A protein surface that mixes greasy side chains, exposed backbone and charges of both signs poses an awkward problem: a binder must cover the nonpolar parts while replacing the water it strips from the polar ones. Here that surface belongs to a response regulator transcription factor from Pseudomonadota, possibly just one domain of it, and the binder is a nanobody. All structures and effects below come from computation, not from experiment.

The target sequence: MTCLICVVDDDASFRSAITSLLHSIGYTVAAFGSAEEFLDSGRVADTACLISDVQMSGMNGFELQTRLRENGQQLPIIFVAASPGEKAREQAVRSGALAFLGKPFSEDKLMSLLDQVDRDLRSG

The starting nanobody: QVQLQESGGGLVQAGGSLRLSCAASGYTIRIYHMGWYRQAPGKEREFVAAIFRFGETVYADSVKGRFTISRDNAKNTVYLQMNSLKPEDTAVYYCAALPANGKVKDYWGQGTQVTVSS

Modelled complex:
Amino acid sequence: MTCLICVVDDDASFRSAITSLLHSIGYTVAAFGSAEEFLDSGRVADTACLISDVQMSGMNGFELQTRLRENGQQLPIIFVAASPGEKAREQAVRSGALAFLGKPFSEDKLMSLLDQVDRDLRSG
Amino acid sequence: QVQLQESGGGLVQAGGSLRLSCAASGYTIRIYHMGWYRQAPGKEREFVAAIFRFGETVYADSVKGRFTISRDNAKNTVYLQMNSLKPEDTAVYYCAALPANGKVKDYWGQGTQVTVSS
Repeated sequence: MTCLICVVDDDASFRSAITSLLHSIGYTVAAFGSAEEFLDSGRVADTACLISDVQMSGMNGFELQTRLRENGQQLPIIFVAASPGEKAREQAVRSGALAFLGKPFSEDKLMSLLDQVDRDLRSG
Repeated sequence: QVQLQESGGGLVQAGGSLRLSCAASGYTIRIYHMGWYRQAPGKEREFVAAIFRFGETVYADSVKGRFTISRDNAKNTVYLQMNSLKPEDTAVYYCAALPANGKVKDYWGQGTQVTVSS
């Protein structure tokens, strides 16, 4: 267990499900119900990859990404969204997000992305 | 740095097809998201399609179902297959290498003209 994955999503069922999945495949996980909670957590600097919902009350996922950049934190982000429009996908690609996944998404797809993040971190 | 060169544009009849290519040199495109944008006369440049570094694709609503973006990292090339072309697709098409994880600047090609006649 060498990588911390942080999850930000205001849906408690989703947080529980993804935490269980990520634990089962060997990641350390911290999950937060809001962007503000994550930013205040003290876990930002330790985060190897952030999985964030885009559509949240308060600070949304894109605003969270902007806040992290303003603070000098340029961590890999996988955005997730239910019923995503193409405009949100376009914004994700332009912002430099690692990936954008529609909910529900394949567990295999998420594991593949995180495996590639893991390889990128170990090679440099 | 990354230099992008588009090809494959031209004149085509409505309902026809074209395949655009974007050859990159200088650096590998492996670390970039890649995209296609277009600009018609008198209009702002608009998004057409993109493919994330790891393969996810995104399309503007106006082209979804008709256009397909793909990448071949081994050939350092990005493609846009354009089917069922309409006169409103007439534009200069630009290839772009877009930042991934925020640490690289974007790069743009010179553009290739696509003209769809009715």

Residues are numbered sequentially along each chain, with no antibody scheme. Each trial is compared with the parent, the best design up to that point.

At the outset, the binder's CDR2 supplies most of the contacts. Its Phe52 lies across target Ala92, Val93, Leu98, Ala99 and Phe100, while its Arg53, Phe54 and Val58 reach the flanking helices. His33 in CDR1 and Phe47 in the framework also meet the target.

Trial 1, p.Arg53Asn in CDR2, is predicted to impair binding. The arginine forms a salt bridge with target Asp120, whereas the shorter, neutral asparagine only grazes target Leu98. Losing the charge pair is the likely cost.

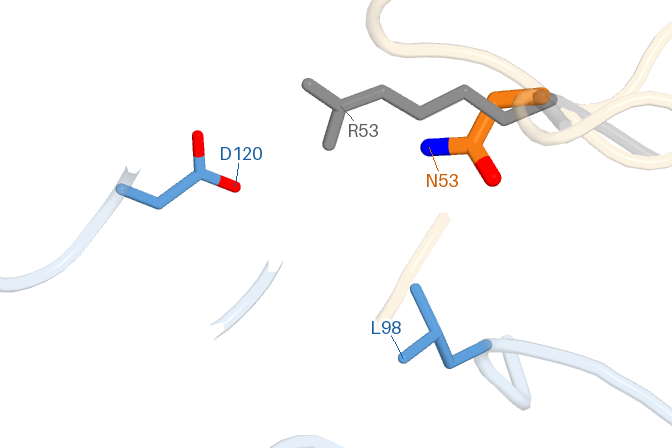
p.Arg53Asn near target Leu98 and Asp120, with the old side chain gray, the new one orange and target residues blue. In every panel, a dashed line is a polar contact in that particular model; the discussion ignores those that don't recur across predictions.

Trial 2 makes p.Phe54Ile, also in CDR2, and computed binding stays about the same. Both side chains rest against target Leu98, Leu113 and Gln116, so a branched hydrocarbon can apparently stand in for the ring. A few contacts appear elsewhere without a net benefit.

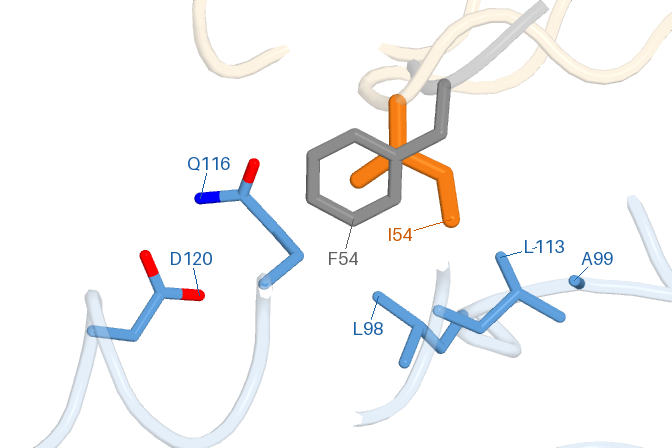
p.Phe54Ile with target Leu98, Ala99, Leu113, Gln116 and Asp120.

With p.Val58Asp in trial 3, the modelled interaction gets much weaker. This CDR2 valine lies against target Arg89, and an acid might seem a natural partner, but no reliable complex emerges. Perhaps the carboxylate is costly to bury, or is repelled by nearby target Glu86 and Glu90.

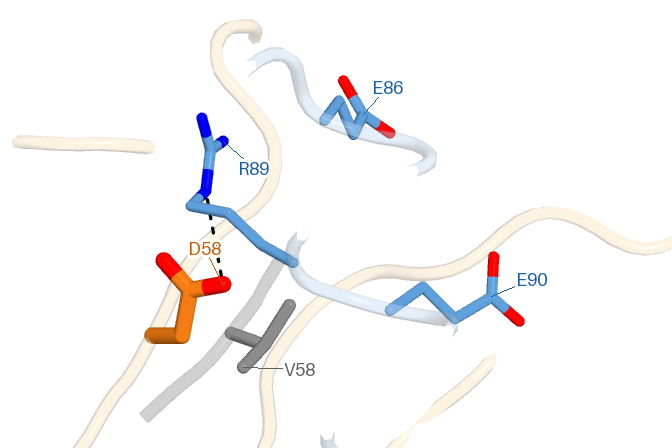
p.Val58Asp with target Glu86, Arg89 and Glu90.

Trial 4 tests p.Lys103Phe in CDR3 and leaves predicted binding essentially unchanged. The lysine merely brushes target Gln74, while the ring settles against both Gln74 and Arg69 of the target. Added contact does not necessarily pay.

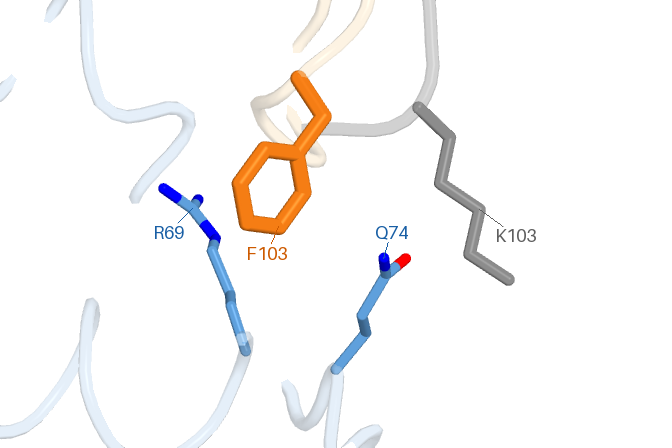
p.Lys103Phe near target Arg69 and Gln74, with the old binder laid onto the new pose.

Trial 5 combines p.His33Met, p.Arg53Asn, p.Val58His and p.Lys103Leu, and computed binding drops sharply. The binder cannot be placed with confidence. Methionine cannot reproduce the histidine's hydrogen bond to the backbone of target Ala97, and the arginine that pairs with target Asp120 is again missing, but the blame cannot be apportioned.

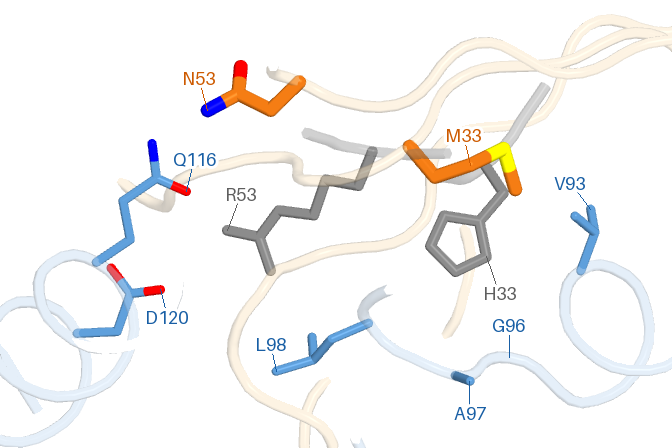
p.His33Met and p.Arg53Asn with target Val93, Gly96, Ala97, Leu98, Gln116 and Asp120.

In trial 6, p.Val58Gly joins the CDR3 mutations p.Leu98Ile, p.Pro99Glu and p.Asn101Tyr, and the modelled interaction gets weaker. The new tyrosine contacts target Pro76 and Leu98 and hydrogen-bonds to target Asp120, and the isoleucine fits against target Val93 and Arg94. However, glycine gives up most of the contact with target Arg89, and the glutamate finds no charged partner. These drawbacks may outweigh the gains.

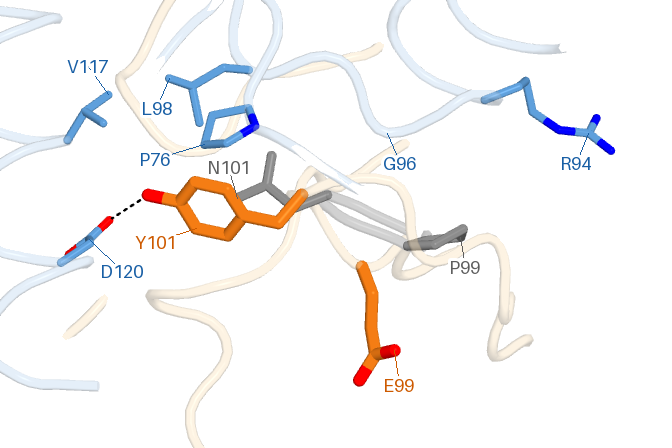
p.Asn101Tyr and p.Pro99Glu with target Pro76, Arg94, Gly96, Leu98, Val117 and Asp120.

Trial 7 pairs p.Pro99Leu with p.Lys103Leu in CDR3 and is predicted to impair binding. The original residues touch the target only lightly, and the leucines touch it even less. Such small contact changes do not readily explain the result.

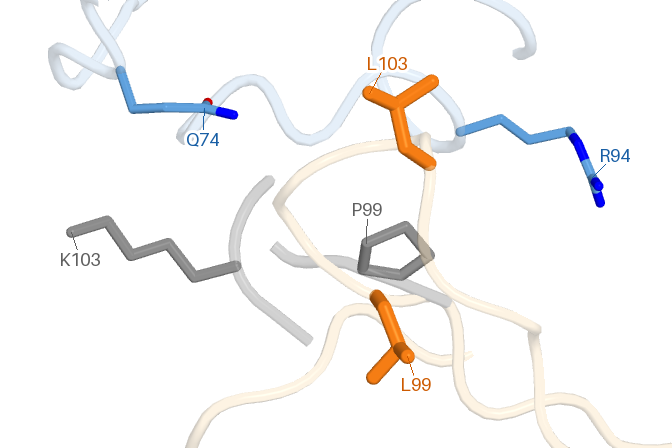
p.Pro99Leu and p.Lys103Leu with target Gln74 and Arg94.

For p.Arg30Ser in trial 8, computed binding holds roughly level. Neither residue at this CDR1 position keeps a steady contact with the target, so the starting design, still the parent, has little to lose there.

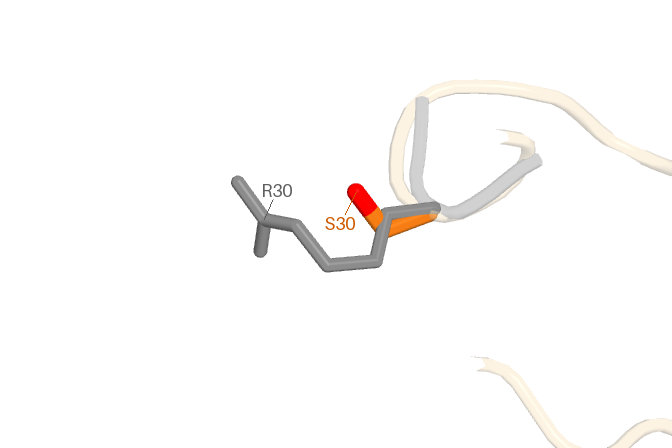
p.Arg30Ser, with no target residue close enough to be drawn.

Trial 9, p.Phe54Tyr, is predicted to improve binding. The ring keeps its contacts with target Leu113 and Gln116, trades target Leu98 for Val117, and hydrogen-bonds to target Asp120. Tyrosine plausibly suits a nonpolar patch that ends in a carboxylate, because its hydroxyl offers a donor at the far end. Binder Arg30 also forms a salt bridge with that aspartate, and binder Glu56 meets target Leu101. This design becomes the parent.

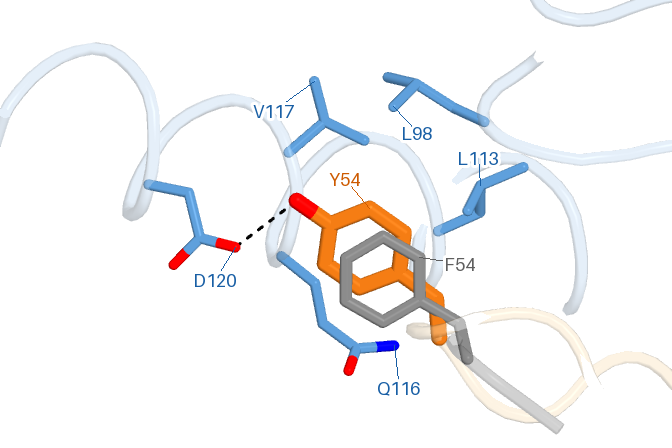
p.Phe54Tyr with target Leu98, Leu113, Gln116, Val117 and Asp120.

Trial 10 follows with p.Tyr54Thr, and computed binding goes far down. Threonine retains only the contact with target Leu113, and the new contacts of binder Arg30 and Glu56 vanish. A hydroxyl evidently needs enough side chain beneath it to cover the patch and reach the acid.

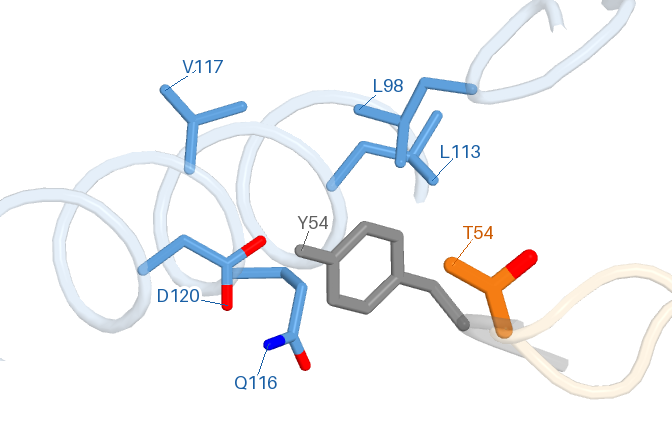
p.Tyr54Thr with target Leu98, Leu113, Gln116, Val117 and Asp120.

In trial 11, p.Val104Pro in CDR3 makes no appreciable difference to the modelled interaction. Neither side chain holds a target contact, although binder Leu98 now reaches target Val93. The parent keeps its valine.

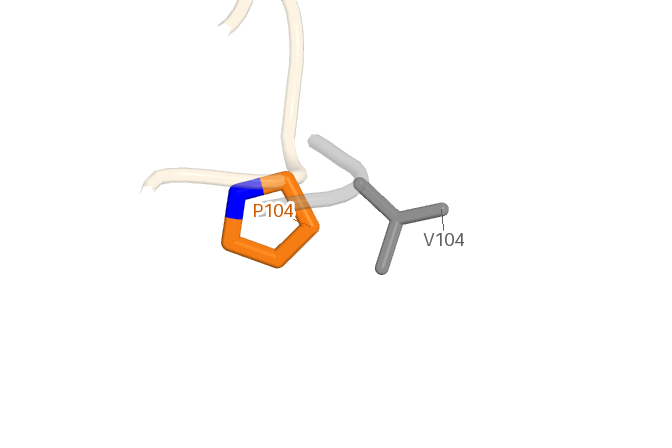
p.Val104Pro, with no target residue near enough to show.

Trial 12 introduces p.Leu98Asp and p.Gly102Tyr in CDR3, which are predicted to impair binding severely. The aspartate adds a salt bridge to target Arg94, where the leucine simply lay against it, and the tyrosine meets target Arg69. Meanwhile, framework Tyr37 of the binder loses a hydrogen bond to target Glu90. Desolvating the acid or removing a flexible glycine could be responsible, but the two cannot be separated.

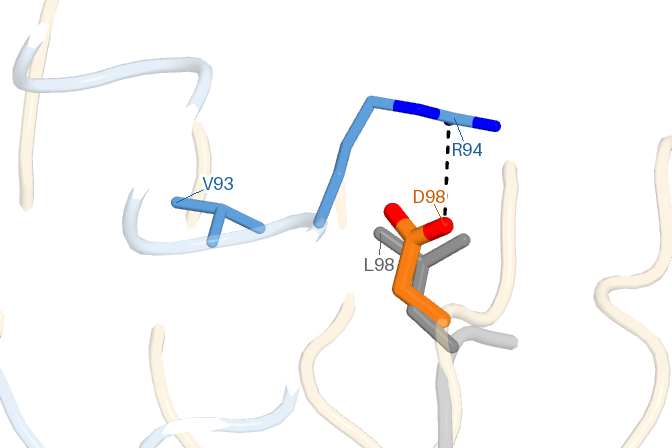
p.Leu98Asp with target Val93 and Arg94.

With p.Arg30Ser, p.Tyr54Gly, p.Pro99Gly and p.Ala100Thr in trial 13, the modelled interaction gets far weaker. The tyrosine's packing is gone, as are its hydrogen bond and the arginine's salt bridge to target Asp120, along with several contacts elsewhere. The binder's Gly54 makes a backbone hydrogen bond to target Lys109 and its Thr100 meets target Gly96, apparently poor compensation. The result echoes trial 10, though it isolates no mutation.

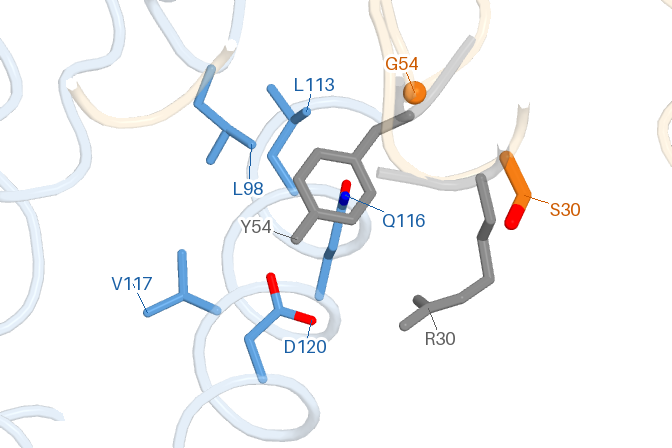
p.Tyr54Gly and p.Arg30Ser with target Leu98, Leu113, Gln116, Val117 and Asp120.

Trial 14 brings together p.Arg53Ile, p.Tyr54Ile, p.Glu56Lys and p.Gly102Tyr, and computed binding falls steeply. No dependable binding arrangement is found. The isoleucines remove both CDR2 polar partners of target Asp120, and lysine replaces a glutamate that pairs with target Lys109 in the parent. Lost attraction and new repulsion may both contribute.

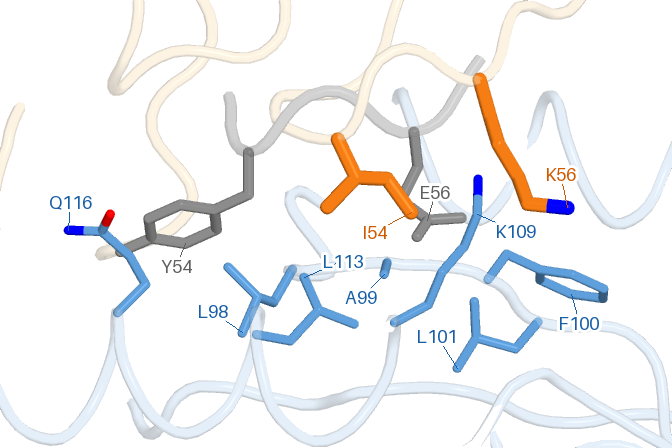
p.Tyr54Ile and p.Glu56Lys with target Leu98, Ala99, Phe100, Leu101, Lys109, Leu113 and Gln116.

In trial 15, p.His33Asn and p.Val104Pro make the modelled interaction stronger. Histidine hydrogen-bonds to the backbone of target Ala97, whereas asparagine bonds to the backbones of both Ala97 and Val93 and still lies against that valine. Binder Glu56 shifts toward target Arg89 and Phe100, and binder Tyr37 loses its bond to target Glu90. The proline makes no steady contact and was neutral alone in this parent, so the compact amide probably deserves the credit. Both mutations are carried forward.

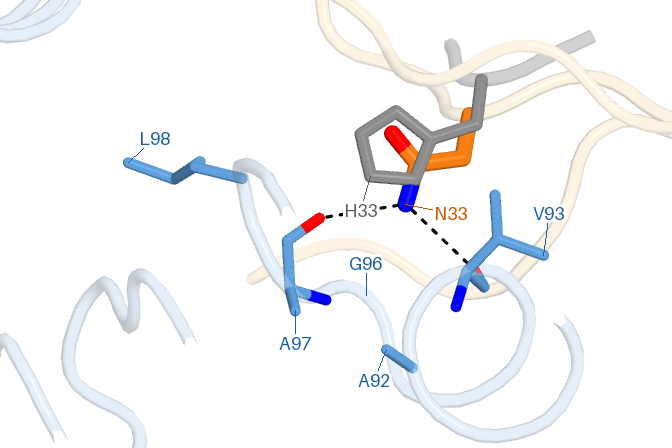
p.His33Asn with target Ala92, Val93, Gly96, Ala97 and Leu98.

Trial 16 applies p.Ile29Phe, p.Glu56Leu, p.Pro99Gly and p.Lys103Thr, and computed binding goes up. In CDR2, leucine exchanges the glutamate's salt bridge to target Arg89 and hydrogen bond to the target Phe100 backbone for packing against target Lys109 and Leu113. In CDR3, Thr103 makes a backbone-to-backbone hydrogen bond with target Ser95, while Gly99 only skims the surface. Binder Phe29 has no steady target contact, and binder Tyr37 regains its bond to target Glu90. Broader nonpolar coverage and a better seated loop may both help, but no mutation can be singled out. All four pass into the parent.

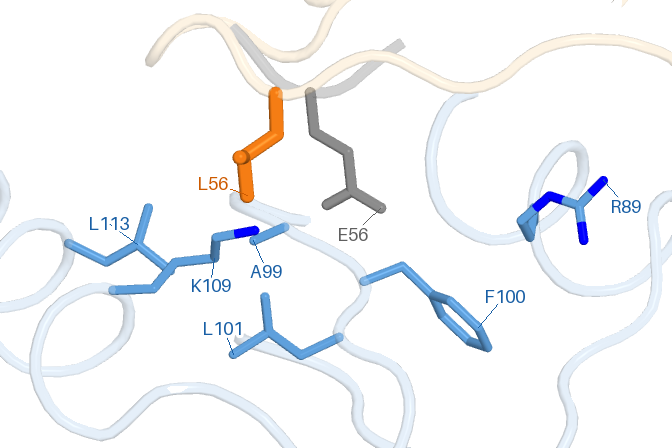
p.Glu56Leu with target Arg89, Ala99, Phe100, Leu101, Lys109 and Leu113.

Trial 17, p.Phe52Asn in CDR2, is predicted to impair binding greatly. The ring spans target Ala92, Val93 and the stretch from Ala97 to Phe100, and without it no trustworthy complex is obtained. A small polar amide presumably cannot cover this hydrophobic centre.

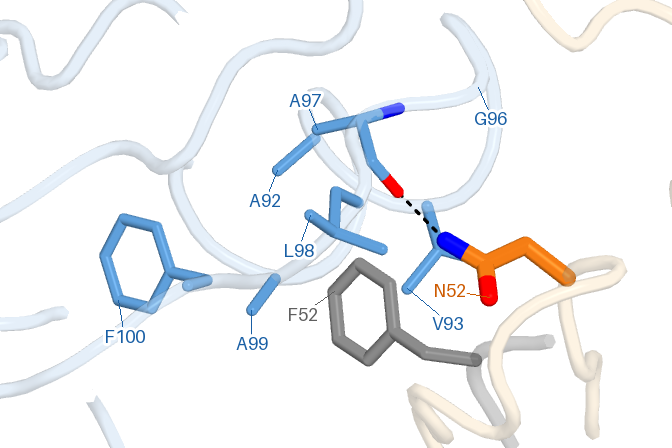
p.Phe52Asn with target Ala92, Val93, Gly96, Ala97, Leu98, Ala99 and Phe100.

The best design is therefore that of trial 16, with a confidently modelled interface and far better predicted binding than the start. It carries p.Ile29Phe, p.His33Asn, p.Phe54Tyr, p.Glu56Leu, p.Pro99Gly, p.Lys103Thr and p.Val104Pro.

Its sequence: QVQLQESGGGLVQAGGSLRLSCAASGYTFRIYNMGWYRQAPGKEREFVAAIFRYGLTVYADSVKGRFTISRDNAKNTVYLQMNSLKPEDTAVYYCAALGANGTPKDYWGQGTQVTVSS

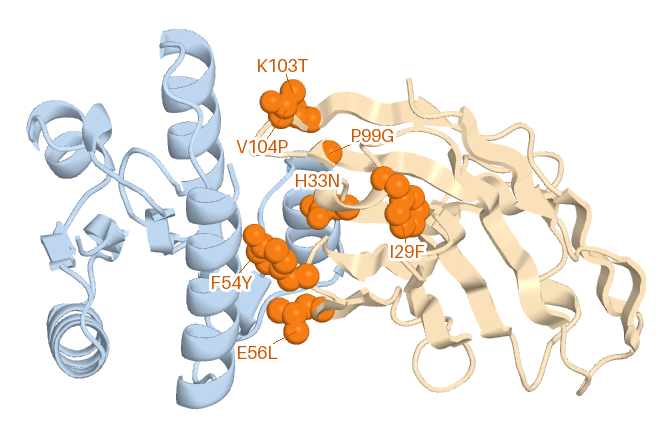
The whole final complex, with the target pale blue, the binder pale orange and side chains that differ from the start as orange spheres.

The predictions favor a binder anchored by CDR2, with a large hydrophobic side chain, here phenylalanine, at position 52 over the patch around target Val93 and Leu98. They favor arginine at 53 and tyrosine at 54, both engaging target Asp120, with the tyrosine also covering target Leu113 and Val117. Binder position 33 appears to suit a small amide that bonds to exposed target backbone, and 58 a modest nonpolar residue against target Arg89. Leucine at 56 and backbone hydrogen bonds from CDR3 belong to the best design, although their separate contributions are unknown. The predictions argue against small polar residues at binder positions 52 to 54, against an acid at 58, and against assuming that every added contact or salt bridge is a gain.